# Shaping an antibody to the surface of an SCP2 domain

The surface covered by the binder lies near the C-terminal end of the target, an SCP2 domain-containing protein from Nitrososphaerota. Here a helix turns into a short strand, and a loop leads on to another helix. The binder is an antibody Fv, made of heavy and light variable domains. Every structure below, and every gain, loss or lack of change, is estimated by computation rather than measured.

Target sequence: MVNKSLSALRELVALASEKPLIKMRTARMVKTFQFKPSDSPPYYLQIVNGVLKVGEGEATNPVATIIATDEDLAGIIKGNVDPVQLFFAGRVKVQGSLFDAQELATILRDAAR

Starting design: VH: QVQLQQPGTDLVKPGASVKLSCKASGYTFTGYQFHWVKQRPGQGLEWIGNIANGNEPLNQNEKFKNKATLTVDKSSSTAYMHLSSLTSEDSAVYYCAIVGPKDYYWGQGTTLTVSS VL: DIVMTQSQKFMSTSVGDRVSVTCKASQNVGNLLAWYQQKPGQSPKALIYSASKRMSGVPDRFTGSGSGTDFTLTISDVQSEDLTEYFCEQLGYFPLTFGGGTKLEIK

The predicted pose of the binder on its target:
């Protein structure tokens, strides 16, 4: 089954890999972010020293886990929807570090430019 | 103007359960959360958990995992916290709060006394 | 859990003074910090959100500053009604946690 949000993330990571600003912002990061769509299989984003990689399934030791519908996650990743509004509405749950999840949202937004 | 109405006091016996209420009025935004906070002298303020207005469970402090259950009745704009297996350690003031991106409003608190 | 430390439990000041209440987080919480005022027998009242942004209706004499781990609430031109207790709260990590409080007292 094709997750719209997973496909969107893979496209975004491909774009981000070519952007020096994103490489600079992520150059000192060693962080893994778990995504758990409520209606699709889970996947994760790993950021290690400027390299962004997408993996399927469940990661070990993610700093944050982001839980929403596949459609809402796709909207967030593509920059079509404000993740802060969805968080307070209860459509996006965050387990672990809300600070790191907020930082990720900023990185994803800048990568989509 | 946002108002959060909580009963002022509640007296219960050890081992019983209680359901504390928090009724919101004057709030028209859909993007907010109810938060619950416990306050005892010498213990300070302890965050219990949060729940979205649409009865969407969000997070709960593990310390209260087996003590407190949060629910919301969206039709009456009322948040509830169910406390079970009450002991004297549960005697406290319990606050509800509405929290949004820029909105932090607190109820007046319910003083719960657990007494044999 | 993130430990929020308000190292001074009591501070003496006078009406008209400038006083600063400090709060330290055990790890980086960015700007996800709020300041509350609590008067005896009352619920907390939010003063500052996002470390430095004043809630609507809060007087200009209250100023929040800092980010990361070190935060300050500054009260300029202290009024008699400000002689009460102040708490910080971090909102960067679950569970959300509060500082132990700082009571401002008349000198």
């Amino acid at each position: 089954m094709v997750n719209k949000s997973l496909s969107a993330l893979r496209e975004l990571v491909a774009l981000a890999s070519e952007k020096p600003l994103i490489k600079m912002r992520t150059a000192r990061m060693v962080k893994t972010f778990q995504f758990k769509p409520s209606d699709s299989p889970p996947y994760y984003l790993q950021i290690v020293n400027g390299v962004l990689k997408v993996g399927e399934g469940e990661a070990t030791n993610p700093v944050a886990t982001i839980i929403a519908t596949d459609e809402d996650l796709a909207g967030i990743i593509k920059g079509n929807v404000d993740p802060v509004q969805l968080f307070f509405a209860g459509r996006v749950k965050v387990q672990g570090s809300l600070f790191d999840a907020q930082e990720l949202a900023t990185i994803l937004r800048d990568a989509a430019r | 103007q946002v108002q959060l109405q909580q009963p002022g006091t509640d007296l219960v016996k050890p081992g019983a359960s209680v359901k504390l209420s928090c009724k919101a009025s004057g709030y028209t935004f859909t993007g907010y959360q109810f938060h619950w906070v416990k306050q005892r002298p010498g213990q300070g303020l302890e965050w219990i958990g949060n729940i979205a207005n649409g009865n969407e469970p969000l997070n709960q402090n593990e310390k209260f995992k087996n003590k407190a259950t949060l629910t919301v009745d969206k039709s009456s704009s009322t948040a509830y916290m169910h406390l079970s297996s009450l002991t004297s350690e549960d005697s406290a003031v319990y606050y509800c709060a509405i929290v949004g991106p820029k909105d932090y409003y607190w109820g007046q608190g319910t003083t719960l006394t657990v007494s044999s | 859990d993130i430990v929020m430390t308000q190292s001074q439990k009591f501070m003496s000041t006078s009406v008209g003074d400038r006083v600063s209440v400090t709060c330290k987080a055990s790890q980086n919480v960015g700007n996800l910090l709020a300041w509350y005022q609590q008067k005896p027998g009352q619920s907390p009242k939010a003063l500052i959100y996002s470390a430095s942004k004043r809630m609507s209706g809060v007087p200009d004499r209250f100023t929040g500053s800092g980010s990361g781990t070190d935060f300050t609430l500054t009260i300029s031109d202290v009024q008699s009604e400000d002689l009460t207790e102040y708490f910080c709260e971090q909102l960067g990590y679950f569970p959300l946690t509060f500082g132990g409080g700082t009571k401002l007292e008349i000198k």

Binder residues carry H: for the heavy chain or L: for the light chain, and target residues have no prefix. Numbering runs sequentially along each chain, not by an antibody numbering scheme.

In the starting model, H:Q33 and H:P101 rest against F88, while H:Q33 and H:N59 hydrogen bond to the backbones of F87 and V94, respectively. The light chain gathers around L98 and F99, whose backbone is hydrogen bonded to that of L:G92. Each trial modifies the reference, meaning the best design so far, and is compared with it.

## Trial 1: H:Y32W and L:Y93P

Together, H:Y32W and L:Y93P are predicted to be very harmful. In the reference, H:Y32 in CDR-H1 only grazes F88, while L:Y93 in CDR-L3 lies against S97 and F99. The variant cannot be placed reliably on the target, so its contacts are unknown. Tryptophan adds bulk and proline restricts the backbone, and either could be responsible. Neither is kept.

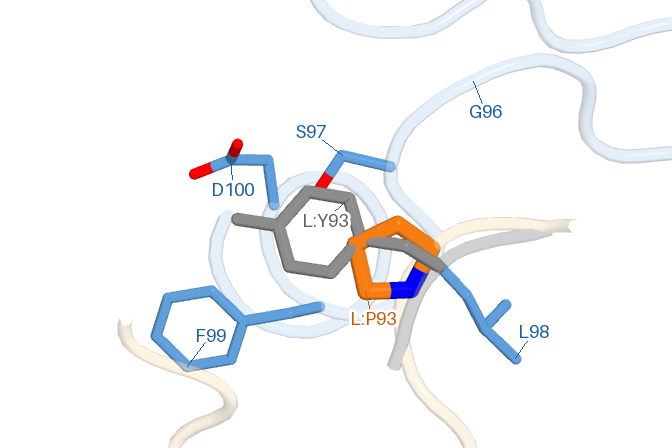
L:Y93P near S97 and F99, with the variant laid onto the reference pose, the old side chain in gray, the new one in orange and target residues in blue. Throughout, dashed lines are the polar contacts of just the one model drawn; a bond that most other predictions lack is treated as absent in the text.

## Trial 2: H:P57K and L:Y93P

Combining H:P57K with L:Y93P is also predicted to be very harmful. The backbone of H:P57, in CDR-H2, hydrogen bonds to K93 in the reference, but again the variant has no dependable pose. The shared L:P93 is the natural suspect, since it may distort a loop that lies along the target. It is never tested alone, however, and a new lysine near K93 could also be unfavorable. The starting design remains the reference.

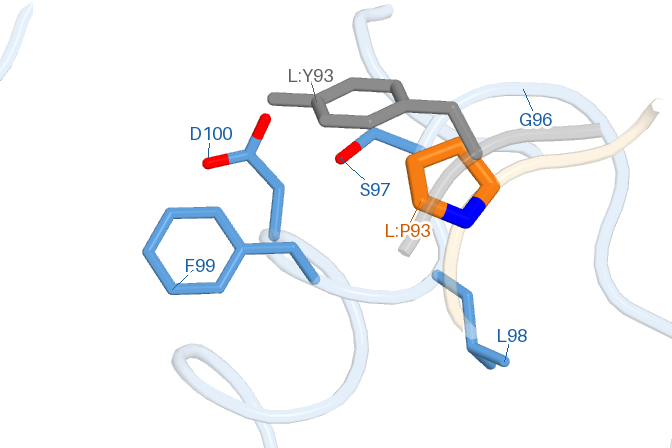
L:Y93P beside the target stretch from G96 to D100, with the variant superposed on the reference pose.

## Trial 3: L:V29M and L:Y93S

The pair L:V29M and L:Y93S is predicted to be helpful. Position L:29, in CDR-L1, just brushes F99 with either side chain. At L:93, the tyrosine's packing against S97 and F99 gives way to a hydrogen bond from serine to the backbone of G96. A small hydroxyl side chain plausibly suits this loop, where glycine leaves the main chain accessible. The new bond is the visible change, but the two contributions cannot be separated. Both substitutions enter the reference.

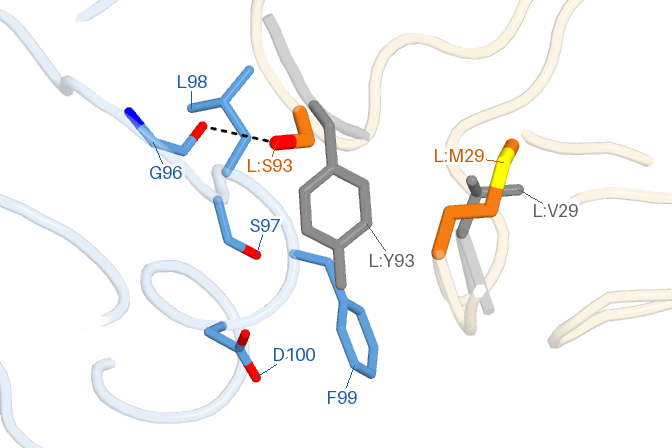
L:Y93S and L:V29M, shown with target residues G96 to D100.

## Trial 4: L:M55Q

L:M55Q is predicted to be harmless, leaving the design about level with the reference. Neither methionine nor glutamine at this CDR-L2 position makes lasting contact with the target, which fits the lack of effect. The substitution is not adopted here.

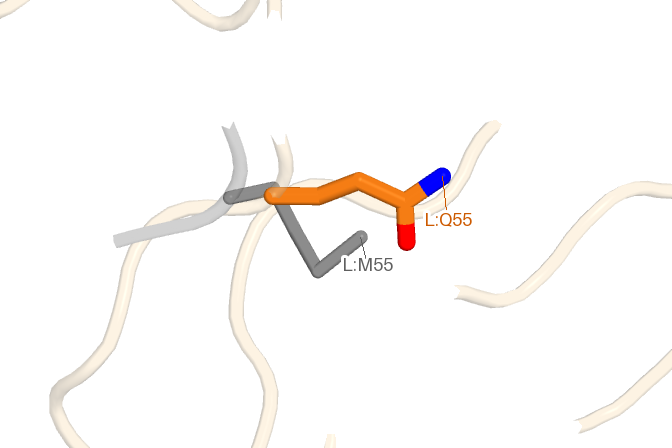
L:M55Q, with no target residue near enough to be drawn.

## Trial 5: H:L58D

On its own, H:L58D is predicted to be helpful. The CDR-H2 leucine sits against G90 and hydrogen bonds to K93 through its backbone, whereas the aspartate lies against K93. A negative side chain beside a lysine is a reasonable explanation, although the modelled contact is packing rather than a salt bridge.

Other contacts adjust too. H:Y32 gains a main-chain hydrogen bond with F88, and H:Q33 settles against F87 as L:F94 leaves it. H:D58 is carried forward.

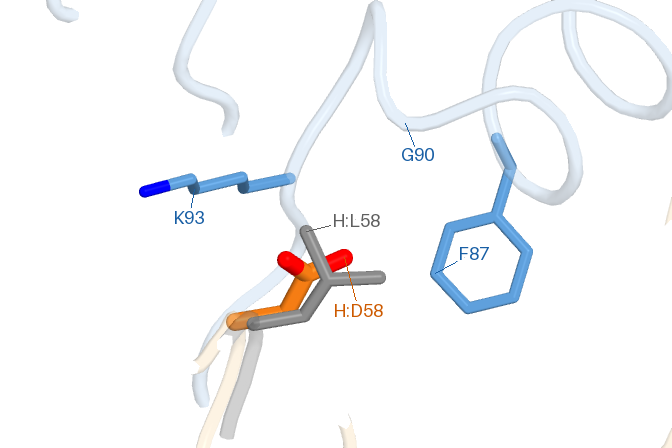
H:L58D with target residues F87, G90 and K93.

## Trial 6: H:T30G and L:M55Q

A helpful effect is predicted for H:T30G together with L:M55Q. H:T30, in CDR-H1, has no persistent contact, but the glycine forms a backbone-to-backbone hydrogen bond with A89 at the end of the target helix. H:N59 also gains packing against Q95. Position L:55 stays out of contact, and its substitution made little difference in trial 4, so the glycine probably supplies the benefit. Its small size and flexibility may let the loop approach more closely. Both substitutions join the reference.

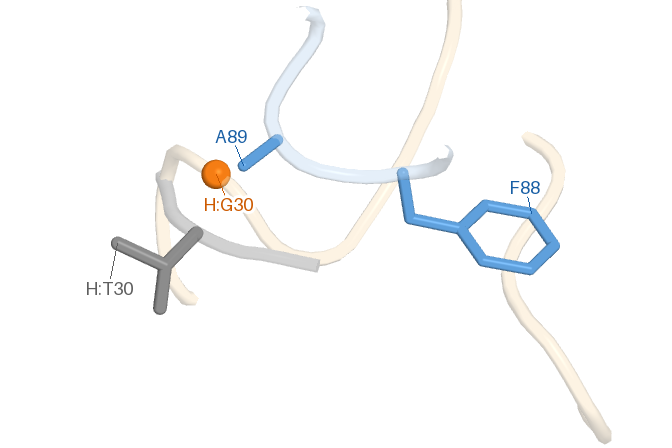
H:T30G next to F88 and A89 of the target.

## Trial 7: H:G31R and H:P57N

H:G31R with H:P57N is predicted to be harmless but brings no clear gain. Arginine at H:31 skims F88 just as glycine does. H:P57 no longer has a steady contact in this reference, and asparagine makes none either. H:N59 loses its packing against Q95, which suggests that this contact is dispensable. The reference is unchanged.

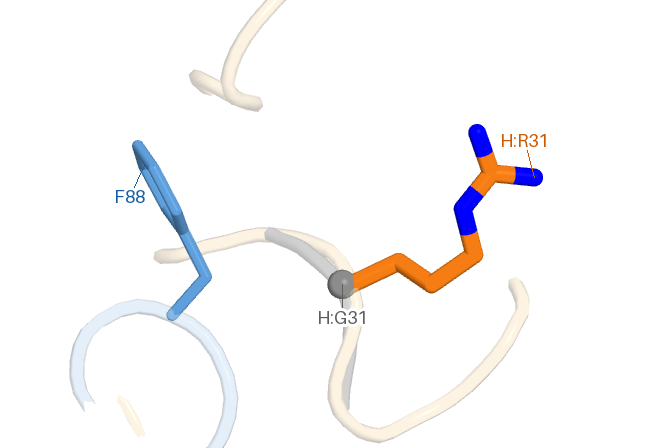
H:G31R beside target residue F88.

## Trial 8: H:N59S

The single substitution H:N59S is predicted to be very harmful. The CDR-H2 asparagine hydrogen bonds to the backbone of V94 and lies against Q95, while serine holds neither contact. Serine is also polar, but it is probably too short to reach the strand. In the light chain, L:L32 loses Q102 and L:F94 gains L98. Since losing the Q95 contact was tolerated in trial 7, the hydrogen bond is the likelier key loss. H:N59 stays.

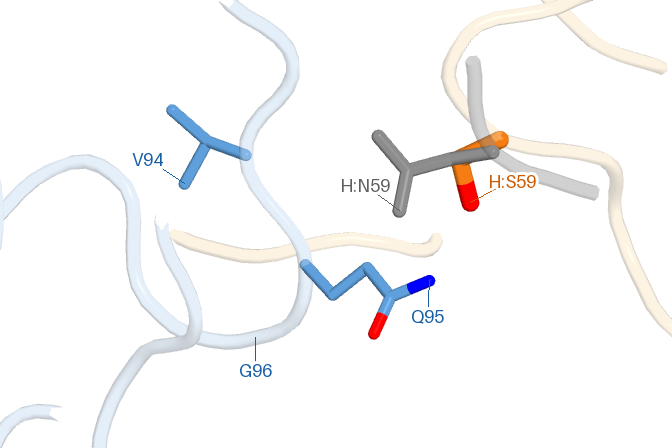
H:N59S alongside V94, Q95 and G96.

## Trial 9: L:F94W

Enlarging a CDR-L3 ring with L:F94W is predicted to be strongly harmful. In the reference, L:F94 rests on V94 and shares a main-chain hydrogen bond with G96. Tryptophan instead touches F87, Q95 and L98 and hydrogen bonds to the backbone of V94. Meanwhile H:N59 loses both its own bond to V94 and its packing against Q95. The larger ring appears to displace this asparagine, so a residue that touches more of the target can still make a poorer interface. Phenylalanine is retained.

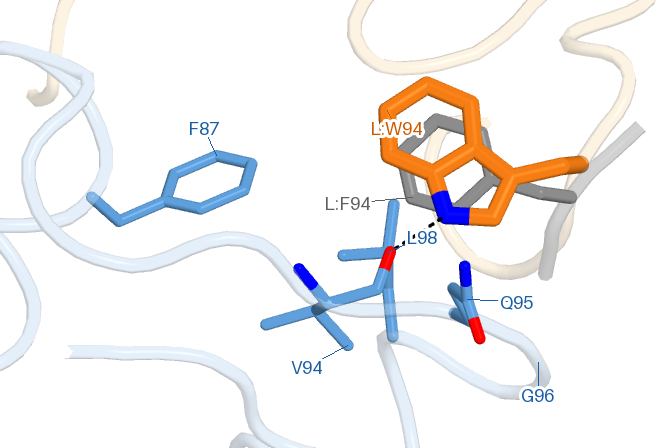
L:F94W among F87, V94, Q95, G96 and L98.

## Trial 10: H:N59S and L:N28Q

When H:N59S is paired with L:N28Q, the result is predicted to be very harmful. H:S59 again lacks the asparagine's contacts with V94 and Q95. In CDR-L1, glutamine at L:28 lies against F99 as asparagine does. Trial 8 shows that the serine is enough to cause a loss of this size, and the glutamine does not rescue it. Both are dropped.

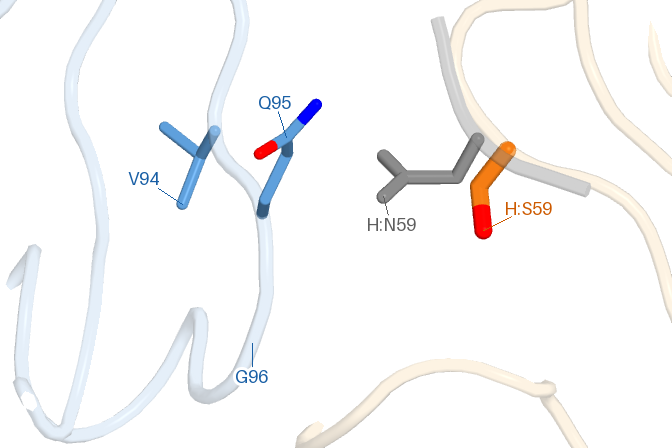
H:N59S near the target segment from V94 to G96.

## Trial 11: H:N53L and L:G92S

The prediction for H:N53L with L:G92S is strongly harmful. Position H:53, in CDR-H2, makes only glancing contact with A89 and G90 before and after. L:S92 preserves the glycine's main-chain hydrogen bonds to L98 and F99, though L:L32 loses Q102. These small contact changes do not explain so large a decline, and the blame cannot be assigned. The reference stands.

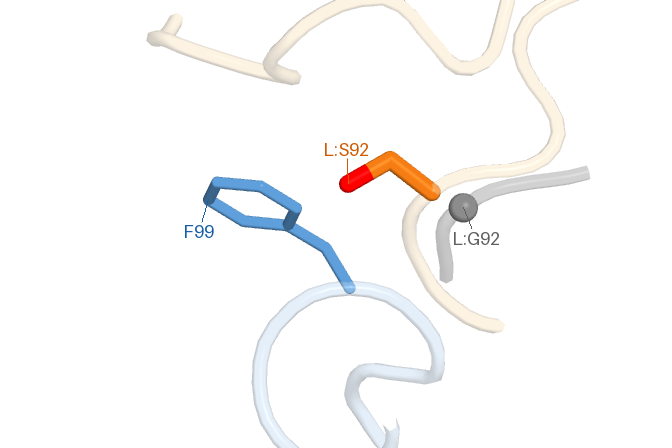
L:G92S beside target residue F99.

## Trial 12: L:F94N

L:F94N is predicted to be very harmful. Asparagine keeps the main-chain hydrogen bond with G96 but gives up the ring's packing against V94. The binder shifts on the target, and H:N59 slips away from Q95. Taken with trial 9, this suggests a site that needs a hydrophobic group of the right size, with asparagine too small and polar and tryptophan too large. L:F94 stays.

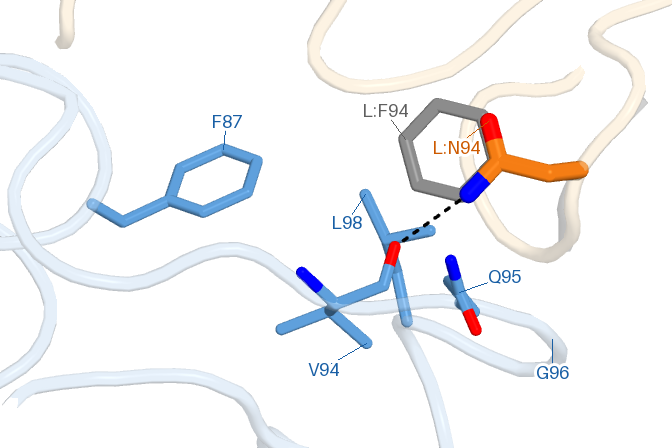
L:F94N with target residues F87, V94, Q95, G96 and L98.

## Trial 13: H:D58S

Replacing the aspartate through H:D58S is predicted to be harmful. Packing against K93 is exchanged for a hydrogen bond to it from the serine's backbone, and H:N59 loses contact with Q95. Leucine made the same kind of bond before trial 5 and was also inferior to aspartate. Both comparisons fit a preference for negative charge near K93, so H:D58 is kept.

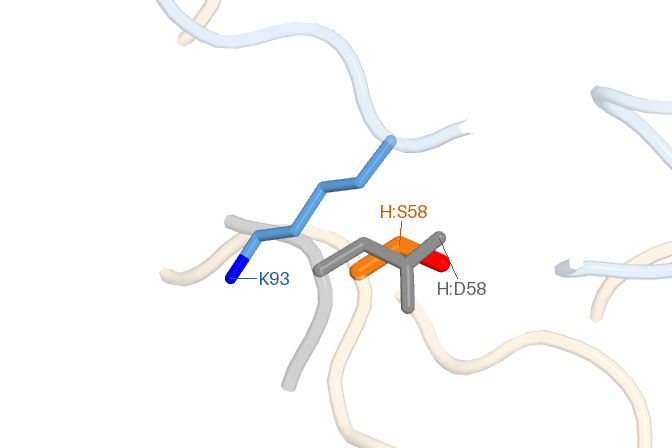
H:D58S next to K93 of the target.

## Trial 14: H:G30K and H:Q33E

Introducing H:G30K and H:Q33E is predicted to be severely harmful. In the reference, H:G30 bonds to the backbone of A89, while H:Q33 bonds to the backbone of F87 and lies against F87 and F88. No trustworthy pose emerges for the variant. Lysine may hinder the loop's close approach, and glutamate both lacks the amide hydrogen bond donor and puts a charge beside aromatic rings. Either could account for the result, and neither is retained.

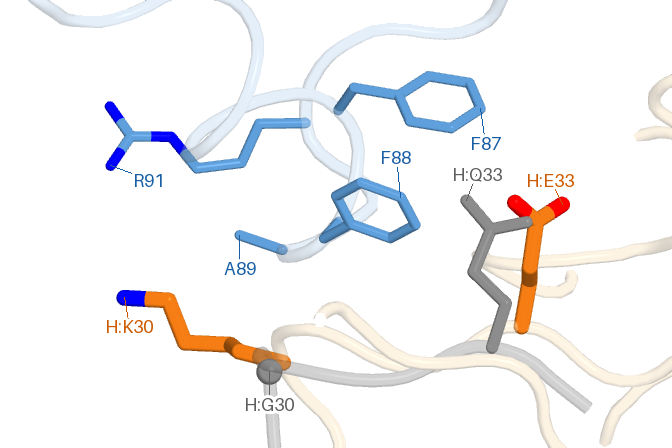
H:Q33E and H:G30K with F87, F88, A89 and R91.

## Trial 15: H:G30W

By itself, H:G30W is predicted to be harmful. Tryptophan reaches Q85 and F88, but the glycine's backbone hydrogen bond with A89 disappears. Threonine lacked that bond too, so close main-chain approach seems more valuable here than added side-chain packing. The reference keeps its glycine.

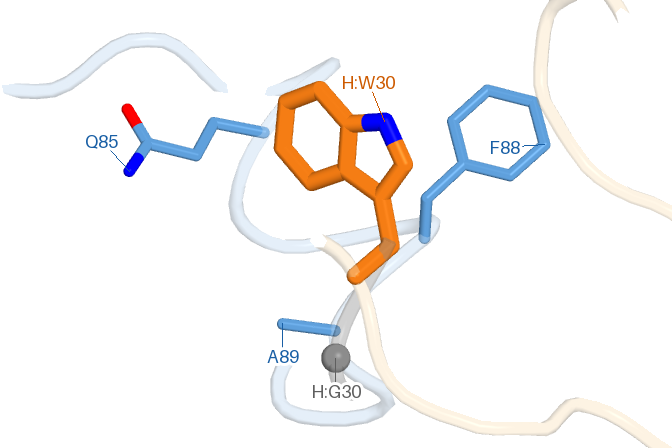
H:G30W near Q85, F88 and A89.

## Trial 16: H:N53L and L:G30A

H:N53L combined with L:G30A is predicted to be very harmful. H:L53 again merely grazes A89 and G90. In CDR-L1, alanine turns a faint contact with F99 into firmer packing, while L:F94 gains L98 and L:L32 loses Q102. The contacts offer no clear cause. H:N53L is common to this trial and trial 11, which casts suspicion on it without isolating it. Both substitutions are discarded.

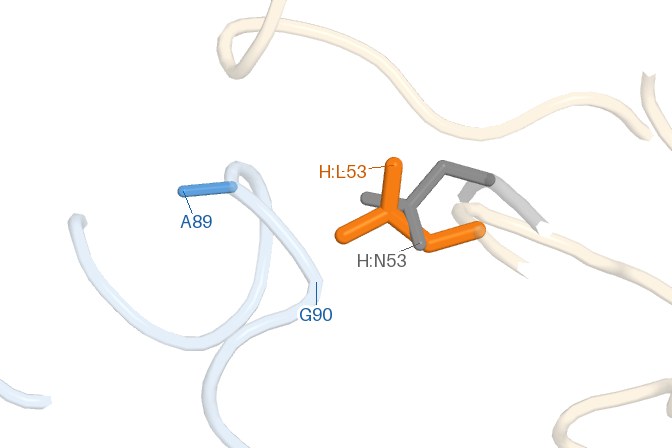
H:N53L beside A89 and G90.

## Trial 17: H:D58L and L:S52T

Restoring leucine with H:D58L, alongside L:S52T, is predicted to be strongly harmful. Position H:58 leaves K93 and returns to G90, and L:F94 picks up L98. Neither serine nor threonine at L:52, in CDR-L2, holds a contact with the target. Trials 5 and 13 point to the lost aspartate as the likely cause, although the threonine may add to the cost. The reference does not change.

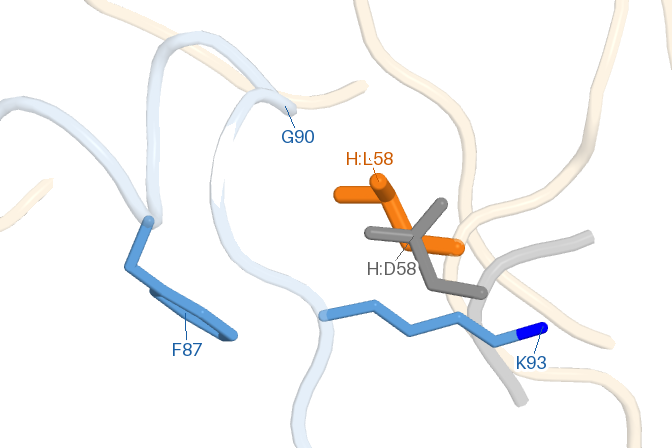
H:D58L shown with F87, G90 and K93.

## Trial 18: L:N28M and L:L32G

The CDR-L1 pair L:N28M and L:L32G is predicted to be very harmful. L:N28 lies against F99, and L:L32 spans L98, F99 and Q102, but neither replacement stays in contact. Removing the leucine side chain plausibly uncovers a hydrophobic patch, though its effect is not separated from that of the methionine. Neither is adopted.

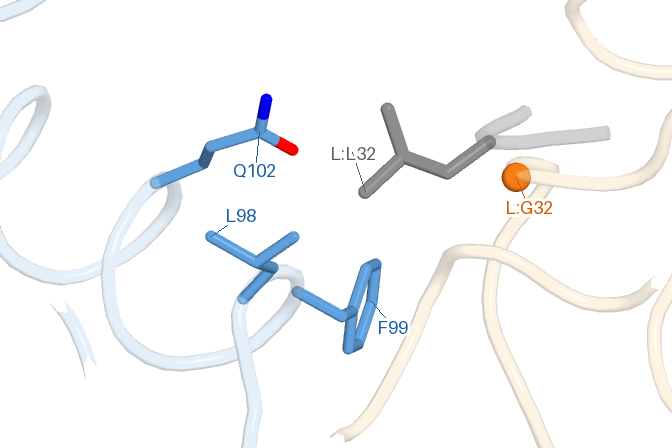
L:L32G with target residues L98, F99 and Q102.

## The resulting design

The best design overall is the reference established in trial 6, carrying H:T30G, H:L58D, L:V29M, L:M55Q and L:Y93S. It is predicted to be far better than the starting design, and its interface is modelled with confidence.

Final design: VH: QVQLQQPGTDLVKPGASVKLSCKASGYTFGGYQFHWVKQRPGQGLEWIGNIANGNEPDNQNEKFKNKATLTVDKSSSTAYMHLSSLTSEDSAVYYCAIVGPKDYYWGQGTTLTVSS VL: DIVMTQSQKFMSTSVGDRVSVTCKASQNMGNLLAWYQQKPGQSPKALIYSASKRQSGVPDRFTGSGSGTDFTLTISDVQSEDLTEYFCEQLGSFPLTFGGGTKLEIK

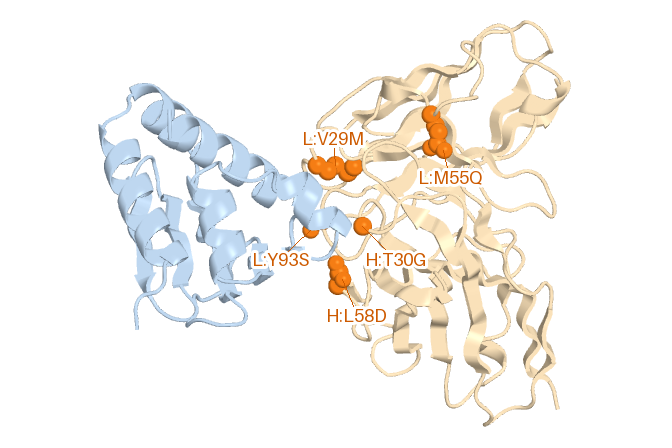
The whole final complex, with the target in pale blue, the binder in pale orange and side chains that differ from the start as orange spheres.

## What this target asks of a binder

The predictions favor a binder that hydrogen bonds to the target's exposed backbone while covering its hydrophobic side chains. At the first helix, this means glycine at H:30 to approach A89, and a neutral amide at H:33 that bonds to F87 and joins H:P101 against F88. Along the strand, the best-supported preferences are an acidic H:D58 beside K93, H:N59 with the reach to bond to V94, and L:F94 with a ring sized to rest on V94.

At the following loop and helix, the favored design has a small hydroxyl side chain at L:93 for G96, backbone bonds from L:G92 to L98 and F99, and packing from L:N28 and L:L32 around F99. These choices, like H:Q33, rest on modelled contacts and paired substitutions, so they are less certain.

The predictions argue against bulk at H:30, loss of the charge at H:58, shortening H:59, and either a larger ring or a small polar group at L:94. Proline at L:93 and leucine at H:53 also deserve caution, though neither is tested alone. Added packing is not favored when it costs an existing hydrogen bond to the target's backbone.